# Antibody Fv edits at an interface with guanylate kinase

Target, guanylate kinase from Candidatus Liberibacter solanacearum: MSHIFVLMGKAGVGKTSIAKRVVEESYNLTYPLGTTTRKPRRDEKDGVDYRFISLKRFKEWDKQGRFIETTVYRNEHYGLLKQDILELMDKEFDVLTILTPDGLDVFKKRFGKKVTSIFITPPSEKRVKSEEDISETTGKPNPR

Starting Fv, numbered sequentially along each chain: VH: EVQLVESGGGLVQPGGSLRLSCAASGYDLGDAFINWVRQAPGKGLEWMGWIFTGDGIAIYADSVKGRFTFSLDTSKSTAYLQMNSLRAEDTAVYYCARKDLGSLEDYWGQGTLVTVSS VL: DIQMTQSPSSLSASVGDRVTITCKASQNVRNNLAWYQQKPGKAPKALIYSASSLQSGVPYRFSGSGSGTDFTLTISSLQPEDFATYYCQQYLYLPKTFGQGTKVEIK

Backbone model:
């Protein structure tokens, strides 16, 4: 039975790093592919790090209601496709993702009891630093 | 108990079109994956894709992408397979198979025969 | 596409025999493997999902094992109603793919 886990927590608590480590150490848990309009970096591959698409296609898919959640970060669009979640559930994977509170509400409305949120608290708040997670949406780590 | 009944098969000329139905008996479609699978005479099984009944999102195998379209009529608890530009190699028994969201078990209809001949 | 190769292609066995059918995937499919039974003129019927989990209503004489690339369907005591063709299917990668089938004939 597939289940969806949503990591929640303050910006900078390391949600993305934690999610990736948990997935790497789990047998049936996976992190869904994000979709973005930014260009891939030198060390990134399409279909591995993100699905990289044009802004025109992103807006077209957004109009068609294909995204669960979208956001804008540094003038680039990021989103999580419904199709990418459904494919993982069809394959009987459990899904681990990071969403905004609004995105979590969408997931709970759609998937109900299959959604569990996990709140992460840092050991020291004042020393949590660096790249803010505030603009993070579904399926994307902080940009470098 | 979930029962699926395919219908709409028949004889069609190459280049023609046909629409198959997959009706869920006595029960709403709910949230499920409806898989379409075909079997050419004397051959094995070929997965063609699925449609998710909750929101109509569909995934297609490359062999049928562009020519075949999955759709739903939730008011009739029915999934459809629209087949266009049919070819002789599309001759097969067509099955629909249902897997409910969160279930690992699936259930198949009895199939409907499509024959494409010139 | 992931190729699924079944062995043997066909077999004959007597009522009461233990029958073993193997399925090999061309790459690792984890435990995302199903087994189906198809009788002549009928739709496939699901037997096993997740490599080893028995579908509801399937007799306990059927069992599945394996993971990764090597999988086995076992019928512990063959019955006359088990005359059929058996297919494995991987569903980790798209397109989902079936093995070529194994025909089981009762002597």
């Amino acid at each position: 039975m597939s289940h969806i886990f949503v990591l929640m927590g303050k910006a900078g608590v390391g949600k993305t790093s934690i999610a990736k480590r948990v997935v790497e150490e789990s047998y049936n848990l996976t992190y869904p592919l994000g979709t973005t309009t930014r260009k891939p970096r030198r060390d990134e591959k399409d279909g591995v790090d993100y699905r990289f698409i044009s802004l025109k296609r992103f807006k077209e898919w957004d109009k068609q209601g294909r995204f669960i959640e979208t956001t804008v970060y540094r003038n680039e669009h990021y989103g999580l496709l419904k199709q990418d979640i459904l494919e993982l559930m069809d394959k009987e994977f459990d899904v681990l993702t990071i969403l905004t509170p609004d995105g979590l509400d969408v997931f709970k409305k759609r998937f109900g009891k299959k959604v569990t949120s996990i709140f992460i608290t840092p050991p020291s708040e004042k020393r949590v630093k660096s790249e803010e997670d505030i603009s993070e949406t579904t399926g994307k780590p902080n940009p470098r | 108990e979930v029962q699926l009944v395919e219908s709409g098969g028949g004889l069609v000329q190459p280049g023609g079109s046909l629409r198959l139905s997959c009706a869920a008996s006595g029960y709403d479609l709910g949230d499920a994956f409806i898989n379409w699978v075909r079997q050419a005479p004397g051959k094995g099984l070929e997965w063609m894709g699925w449609i998710f009944t909750g929101d109509g999102i569909a995934i297609y195998a490359d062999s049928v992408k562009g020519r075949f379209t999955f759709s739903l009529d939730t008011s009739k608890s029915t999934a459809y397979l629209q087949m266009n530009s049919l070819r002789a190699e599309d001759t097969a028994v067509y099955y629909c198979a249902r897997k409910d969201l969160g279930s690992l078990e699936d259930y198949w209809g009895q199939g409907t025969l499509v024959t494409v001949s010139s | 596409d992931i190729q699924m190769t079944q062995s043997p292609s066909s077999l004959s066995a007597s009522v009461g025999d233990r029958v073993t059918i193997t399925c090999k995937a061309s790459q690792n499919v984890r435990n995302n493997l199903a087994w189906y039974q198809q009788k002549p003129g009928k739709a496939p019927k699901a037997l096993i999902y997740s490599a080893s989990s028995l579908q509801s209503g399937v007799p306990y004489r059927f069992s599945g094992s394996g993971s990764g690339t090597d999988f086995t369907l076992t019928i512990s005591s063959l019955q006359p109603e088990d005359f059929a063709t058996y297919y494995c299917q991987q569903y980790l990668y798209l397109p989902k793919t079936f093995g070529q089938g194994t025909k089981v004939e009762i002597k």

All structures and binding effects described here are computed predictions, not measurements.

## The VL loops and CDR-H2

The first mutant carries VL S50R, replacing a CDR-L2 serine that hydrogen-bonds to target E92. Versus the starting Fv, it is predicted to bind better and becomes the working design. The arginine lies against target N28 and hydrogen-bonds to the E92 backbone, while VH K99 gains a salt bridge to E92. Longer reach and positive charge probably suit this acidic site.

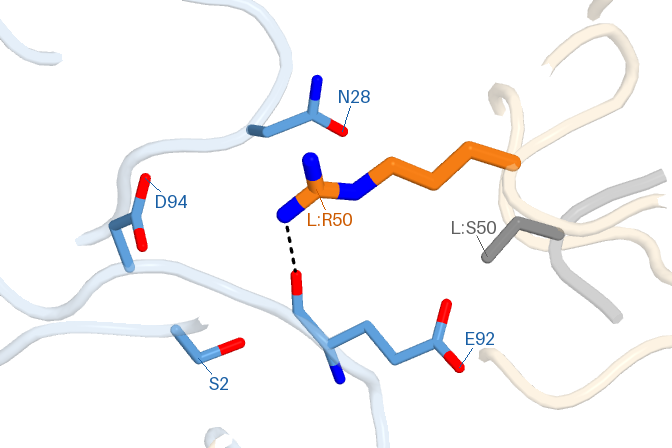
VL S50R near target S2, N28, E92 and D94, with the old side chain gray, the new one orange and target residues blue. Here and below, any dashes link polar atoms that lie close in one sampled model; the text follows the consensus of the predictions, so the two can differ.

The next mutant combines VH D55F with VL N32R. The CDR-H2 aspartate forms a salt bridge with target R110, and the CDR-L1 asparagine hydrogen-bonds to the target K91 backbone. The pair is a predicted gain for binding, and both edits are kept. VH F55 rests against target K82, L86, R110 and F111. VL R32 contacts target F93 and hydrogen-bonds to N28 and the K91 and E92 backbone, while VL R50 now pairs with the E92 carboxylate. Added nonpolar contact and the richer polar network could each contribute.

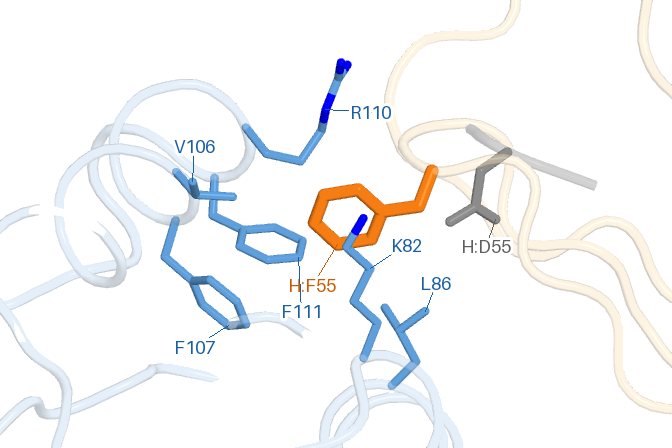
VH D55F near target K82, L86, R110 and F111.

VH I57Q with VL R32Y replaces that arginine and a CDR-H2 isoleucine touching target K82, Q83 and L86. Against the working design, predicted binding is far weaker. The glutamine retains only L86 and the tyrosine only F93, and VL Y91 loses contact with target E92. The dismantled hydrogen-bond network is a likely cause, though the VH edit may share the cost.

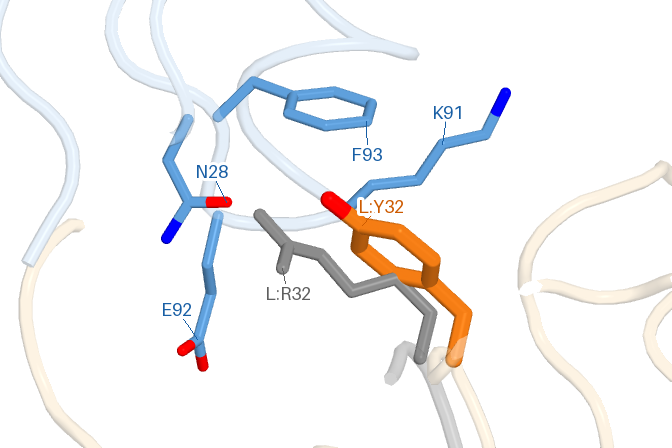
VL R32Y near target N28, K91, E92 and F93.

The same residues, with the same starting contacts, are next changed by VH I57Y and VL R32V. Per the model, the pair probably lowers affinity, and it is dropped. The tyrosine touches target L86 and hydrogen-bonds to Q83. The valine touches target K91 and F93 but has no side-chain donor. VL R50 picks up bonds to target N28 and K91 while losing its E92 salt bridge, apparently an incomplete repair.

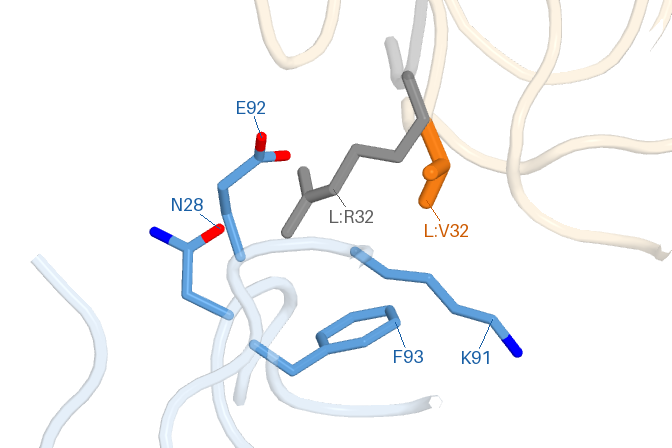
VL R32V near target N28, K91, E92 and F93.

## CDR-H3 and neighboring loops

VH L101F enlarges a CDR-H3 leucine that sits against target M89, F111 and K114. The computed outcome is a complex of about the same stability, so leucine stays. The ring touches the same residues, suggesting that extra bulk finds little more to engage.

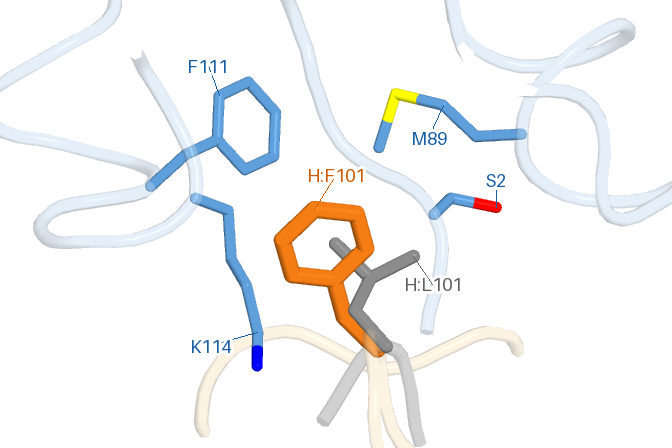
VH L101F near target S2, M89, F111 and K114.

VH F55Y with VL L94K alters the ring lying against target K82, L86, R110 and F111, and a CDR-L3 leucine touching target E87. Versus the working design, the mutant is expected to bind about equally well and is not adopted. The tyrosine keeps its predecessor's contacts except F111, and the lysine finds no lasting partner. A nearby opposite charge evidently does not guarantee a salt bridge.

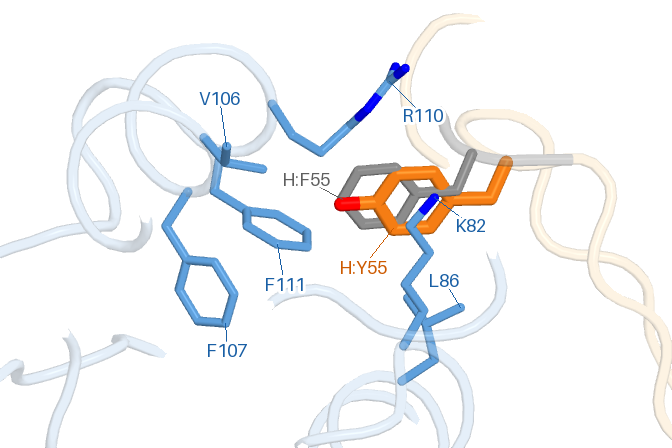
VH F55Y near target K82, L86, R110 and F111.

VH F55E replaces the same phenylalanine, alongside VH L104T, whose leucine now only grazes target M1. The prediction is a gain for binding, and both edits enter the working design. The glutamate gives up target L86 and F111 but touches K82 and restores a salt bridge to R110. The threonine contacts target E92, and VH G102 forms a backbone hydrogen bond with target S2. Charge pairing and a better-seated CDR-H3 are both plausible explanations that this mutant cannot separate.

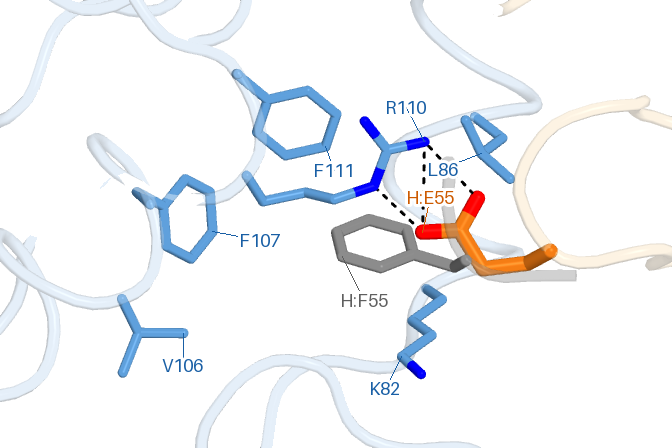
VH F55E near target K82, L86, R110 and F111.

VH L101Y revisits the leucine against target M89, F111 and K114. It comes with VL R30I, replacing a CDR-L1 arginine that touches target Y27 and F93 and hydrogen-bonds to the Y27 backbone. Compared with the working design, modelled binding is weaker, and neither edit is kept. The tyrosine preserves the leucine's contacts, but the isoleucine disengages and VH D31 loses its bridge to target R110. Since phenylalanine is tolerated at VH 101, the lost arginine is the likelier cause, although the tyrosine hydroxyl is not tested alone.

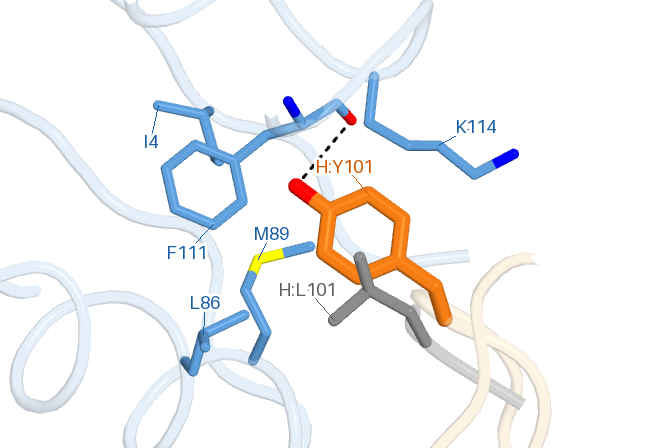
VH L101Y near target L86, M89, F111 and K114.

## Around target R110, D90 and E92

VH E55D and VL R50S restore two starting residues. The glutamate touches target K82 and pairs with R110, while the arginine touches target N28 and engages both backbone and side chain of E92. Per the model, affinity probably falls, so the reversions are discarded. Both shorter residues make only marginal contact. Serine at VL 50 has already compared poorly with arginine and could explain the loss. The aspartate's share is unclear, since it does reach R110 in the starting Fv.

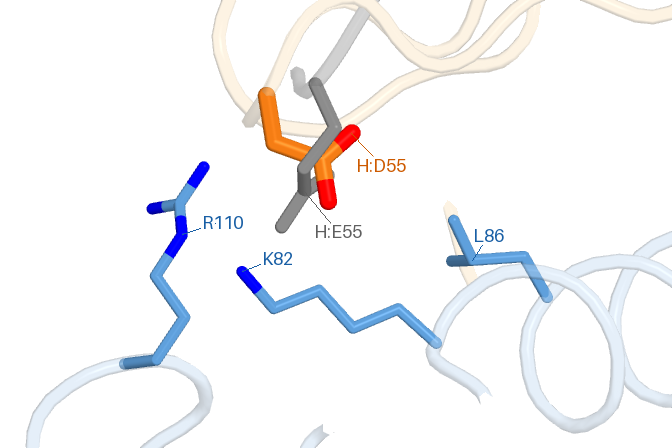
VH E55D near target K82, L86 and R110.

VH F33Y adds a hydroxyl to a CDR-H1 ring resting against target L86 and D90. Its predicted outcome leaves the complex essentially as stable as before, and phenylalanine is retained. The tyrosine keeps those contacts and hydrogen-bonds to the backbone of both residues. The new bonds may merely repay the cost of removing water from the hydroxyl.

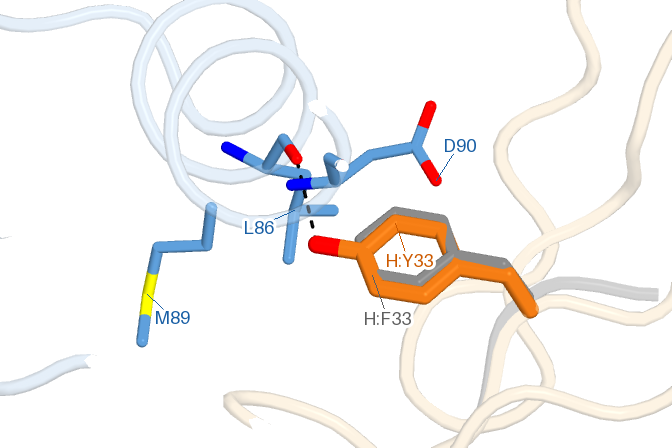
VH F33Y near target L86, M89 and D90.

VL Y91R replaces a CDR-L3 tyrosine that touches target K91 and E92 and hydrogen-bonds to the latter. Versus the working design, it is predicted to bind about as well and is not carried forward. The arginine forms a salt bridge with E92 as VL R50 loses its own, so the carboxylate appears simply to change partners.

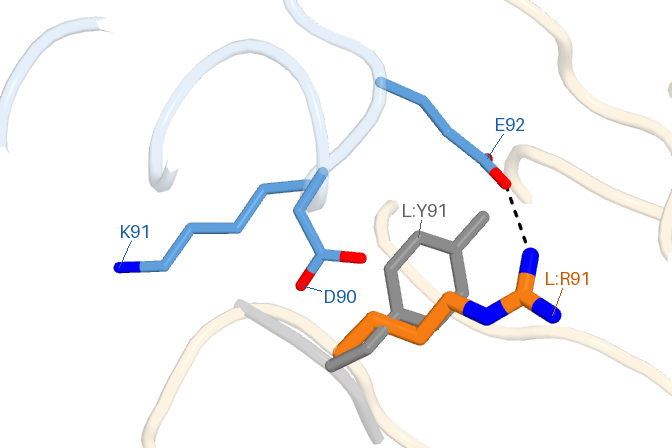
VL Y91R near target D90, K91 and E92.

VH E55V with VL R50I puts branched hydrocarbons in place of the residues paired with target R110 and E92, respectively. This is a computed loss for binding, and the charged residues stay. The valine touches R110 without pairing with it, and the isoleucine only brushes target N28 and E92. Neither seems to offer enough surface to offset a lost salt bridge.

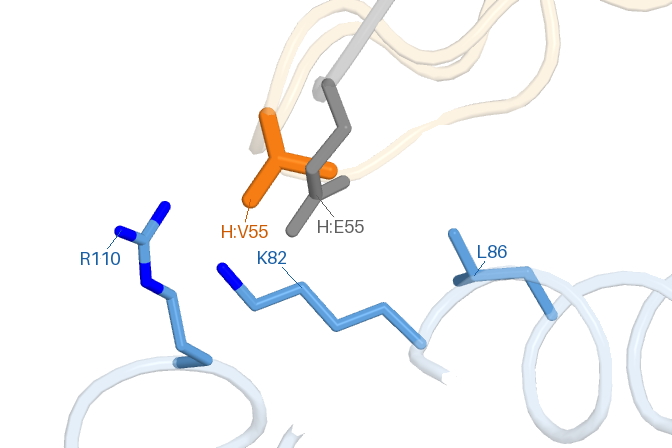
VH E55V near target K82, L86 and R110.

## CDR1 loops and their neighbors in both chains

VL N31D changes a CDR-L1 asparagine in faint contact with target Y27 and N28. Relative to the working design, predicted binding is roughly equivalent, so asparagine remains. The aspartate lies against Y27 and hydrogen-bonds to it, but such a peripheral bond may be worth little more than one to water.

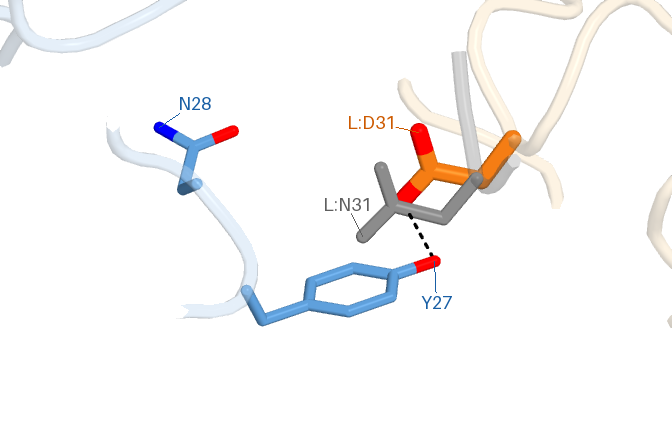
VL N31D near target Y27 and N28.

VH D31Y with VL L94G replaces the CDR-H1 aspartate paired with target R110 and the leucine touching target E87. The model indicates that affinity probably drops, and the mutant is set aside. The tyrosine contacts target R110 and G112 and hydrogen-bonds to the K109 backbone, while the glycine makes no persistent contact. The missing salt bridge may be responsible, as may a more flexible CDR-L3.

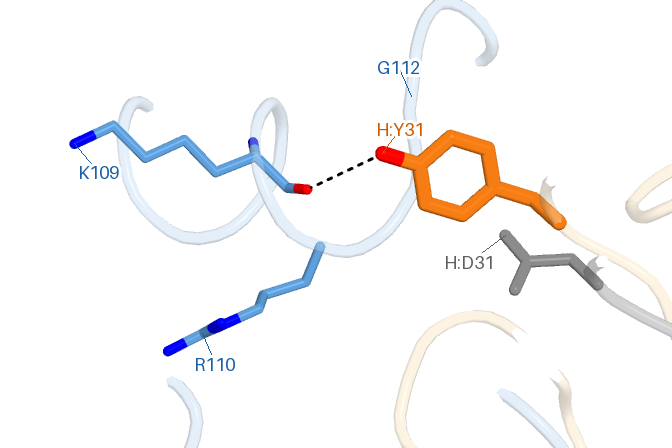
VH D31Y near target K109, R110 and G112.

VH F52W enlarges a CDR-H2 ring against target L86, and VL Y91E replaces the tyrosine engaging target K91 and E92. The modelled outcome is a strongly destabilized complex, and neither edit is retained. The tryptophan still touches L86, but the glutamate brings its negative charge close to E92. Repulsion is the likely problem, consistent with tyrosine and arginine both being accepted there, though a cost from tryptophan is not excluded.

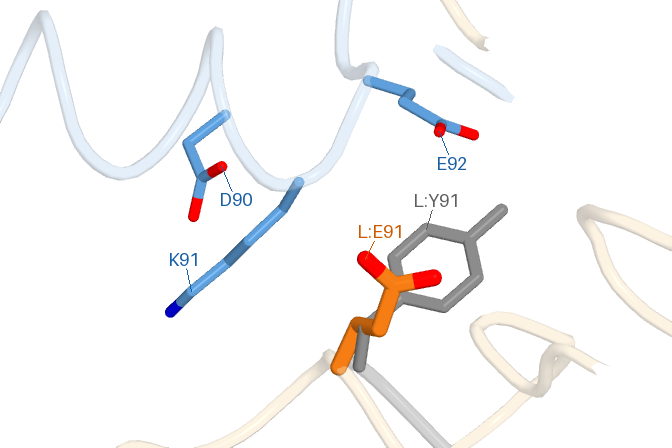
VL Y91E near target D90, K91 and E92.

VH F33N with VL R30F exchanges the ring against target L86 and D90 and the arginine engaging target Y27 and F93. Versus the working design, the mutant is expected to bind worse and is not kept. The asparagine hydrogen-bonds to D90 but leaves L86, and VH W50 loses its hold on D90. The new phenylalanine scarcely meets Y27. Both sites lose contacts, so either could account for the decline.

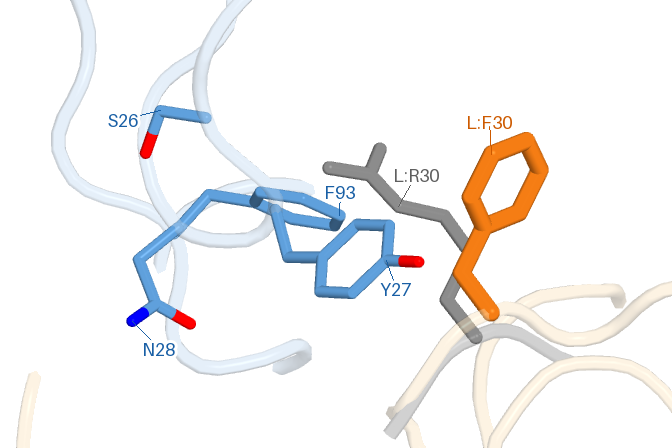
VL R30F near target S26, Y27, N28 and F93.

VL R32Y with VL L94R replaces the arginine engaging target N28, K91, E92 and F93, and the leucine beside target E87. The pair is predicted to be a large loss for binding and is rejected. VL R94 forms a salt bridge with E87, and VL Y32 keeps N28 and F93, but the bonds to the K91 and E92 backbone disappear. VH K99 and VL Y91 also lose their bonds to E92. Every mutant replacing VL R32 fares worse, suggesting that it organizes this region, although each carries another edit.

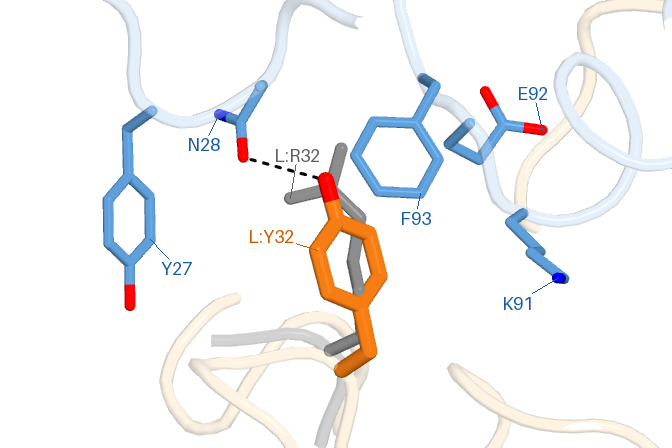
VL R32Y near target Y27, N28, K91, E92 and F93.

## What the target favors

The best design overall carries VH D55E, VH L104T, VL N32R and VL S50R. It is predicted to bind far better than the starting Fv, with a confidently modelled interface.

Final Fv: VH: EVQLVESGGGLVQPGGSLRLSCAASGYDLGDAFINWVRQAPGKGLEWMGWIFTGEGIAIYADSVKGRFTFSLDTSKSTAYLQMNSLRAEDTAVYYCARKDLGSTEDYWGQGTLVTVSS VL: DIQMTQSPSSLSASVGDRVTITCKASQNVRNRLAWYQQKPGKAPKALIYRASSLQSGVPYRFSGSGSGTDFTLTISSLQPEDFATYYCQQYLYLPKTFGQGTKVEIK

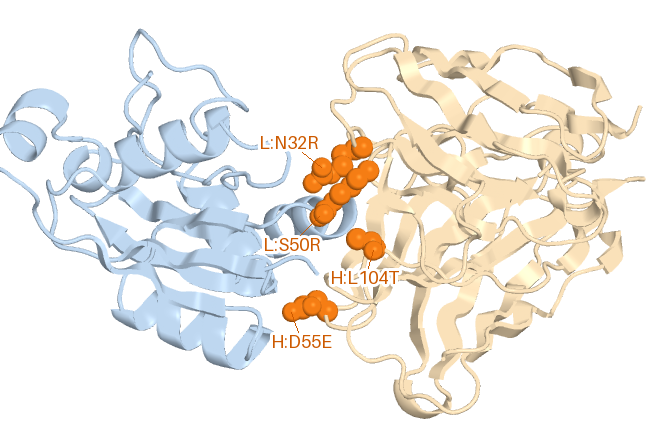
The whole final complex, with the target pale blue, the Fv pale orange and side chains that differ from the start as orange spheres.

The predictions favor long, positively charged hydrogen-bond donors around target Y27, N28 and K91 to F93: arginine at VL 30, 32 and 50, with the most direct evidence at VL 50. Target E92 also accepts tyrosine or arginine at VL 91 and is touched by VH T104. Target D90 is held by VH W50, VH K99 and VL K96, which are not varied.

Acidic residues suit target R110, through VH D31 and VH E55, although an aromatic ring at VH 55 is also workable. The nonpolar surface of target L86, M89 and F111 is served by phenylalanine or tyrosine at VH 33, phenylalanine at VH 52, and leucine or phenylalanine at VH 101. VH I57, VH I59 and VL L94 cover the adjoining target K82, Q83 and E87.

The predictions argue against an acid at VL 91, uncharged replacements for the VL arginines, and trading away salt bridges to target R110 for limited contact. Extra bulk or an added hydrogen bond at an already occupied site brings no clear predicted gain.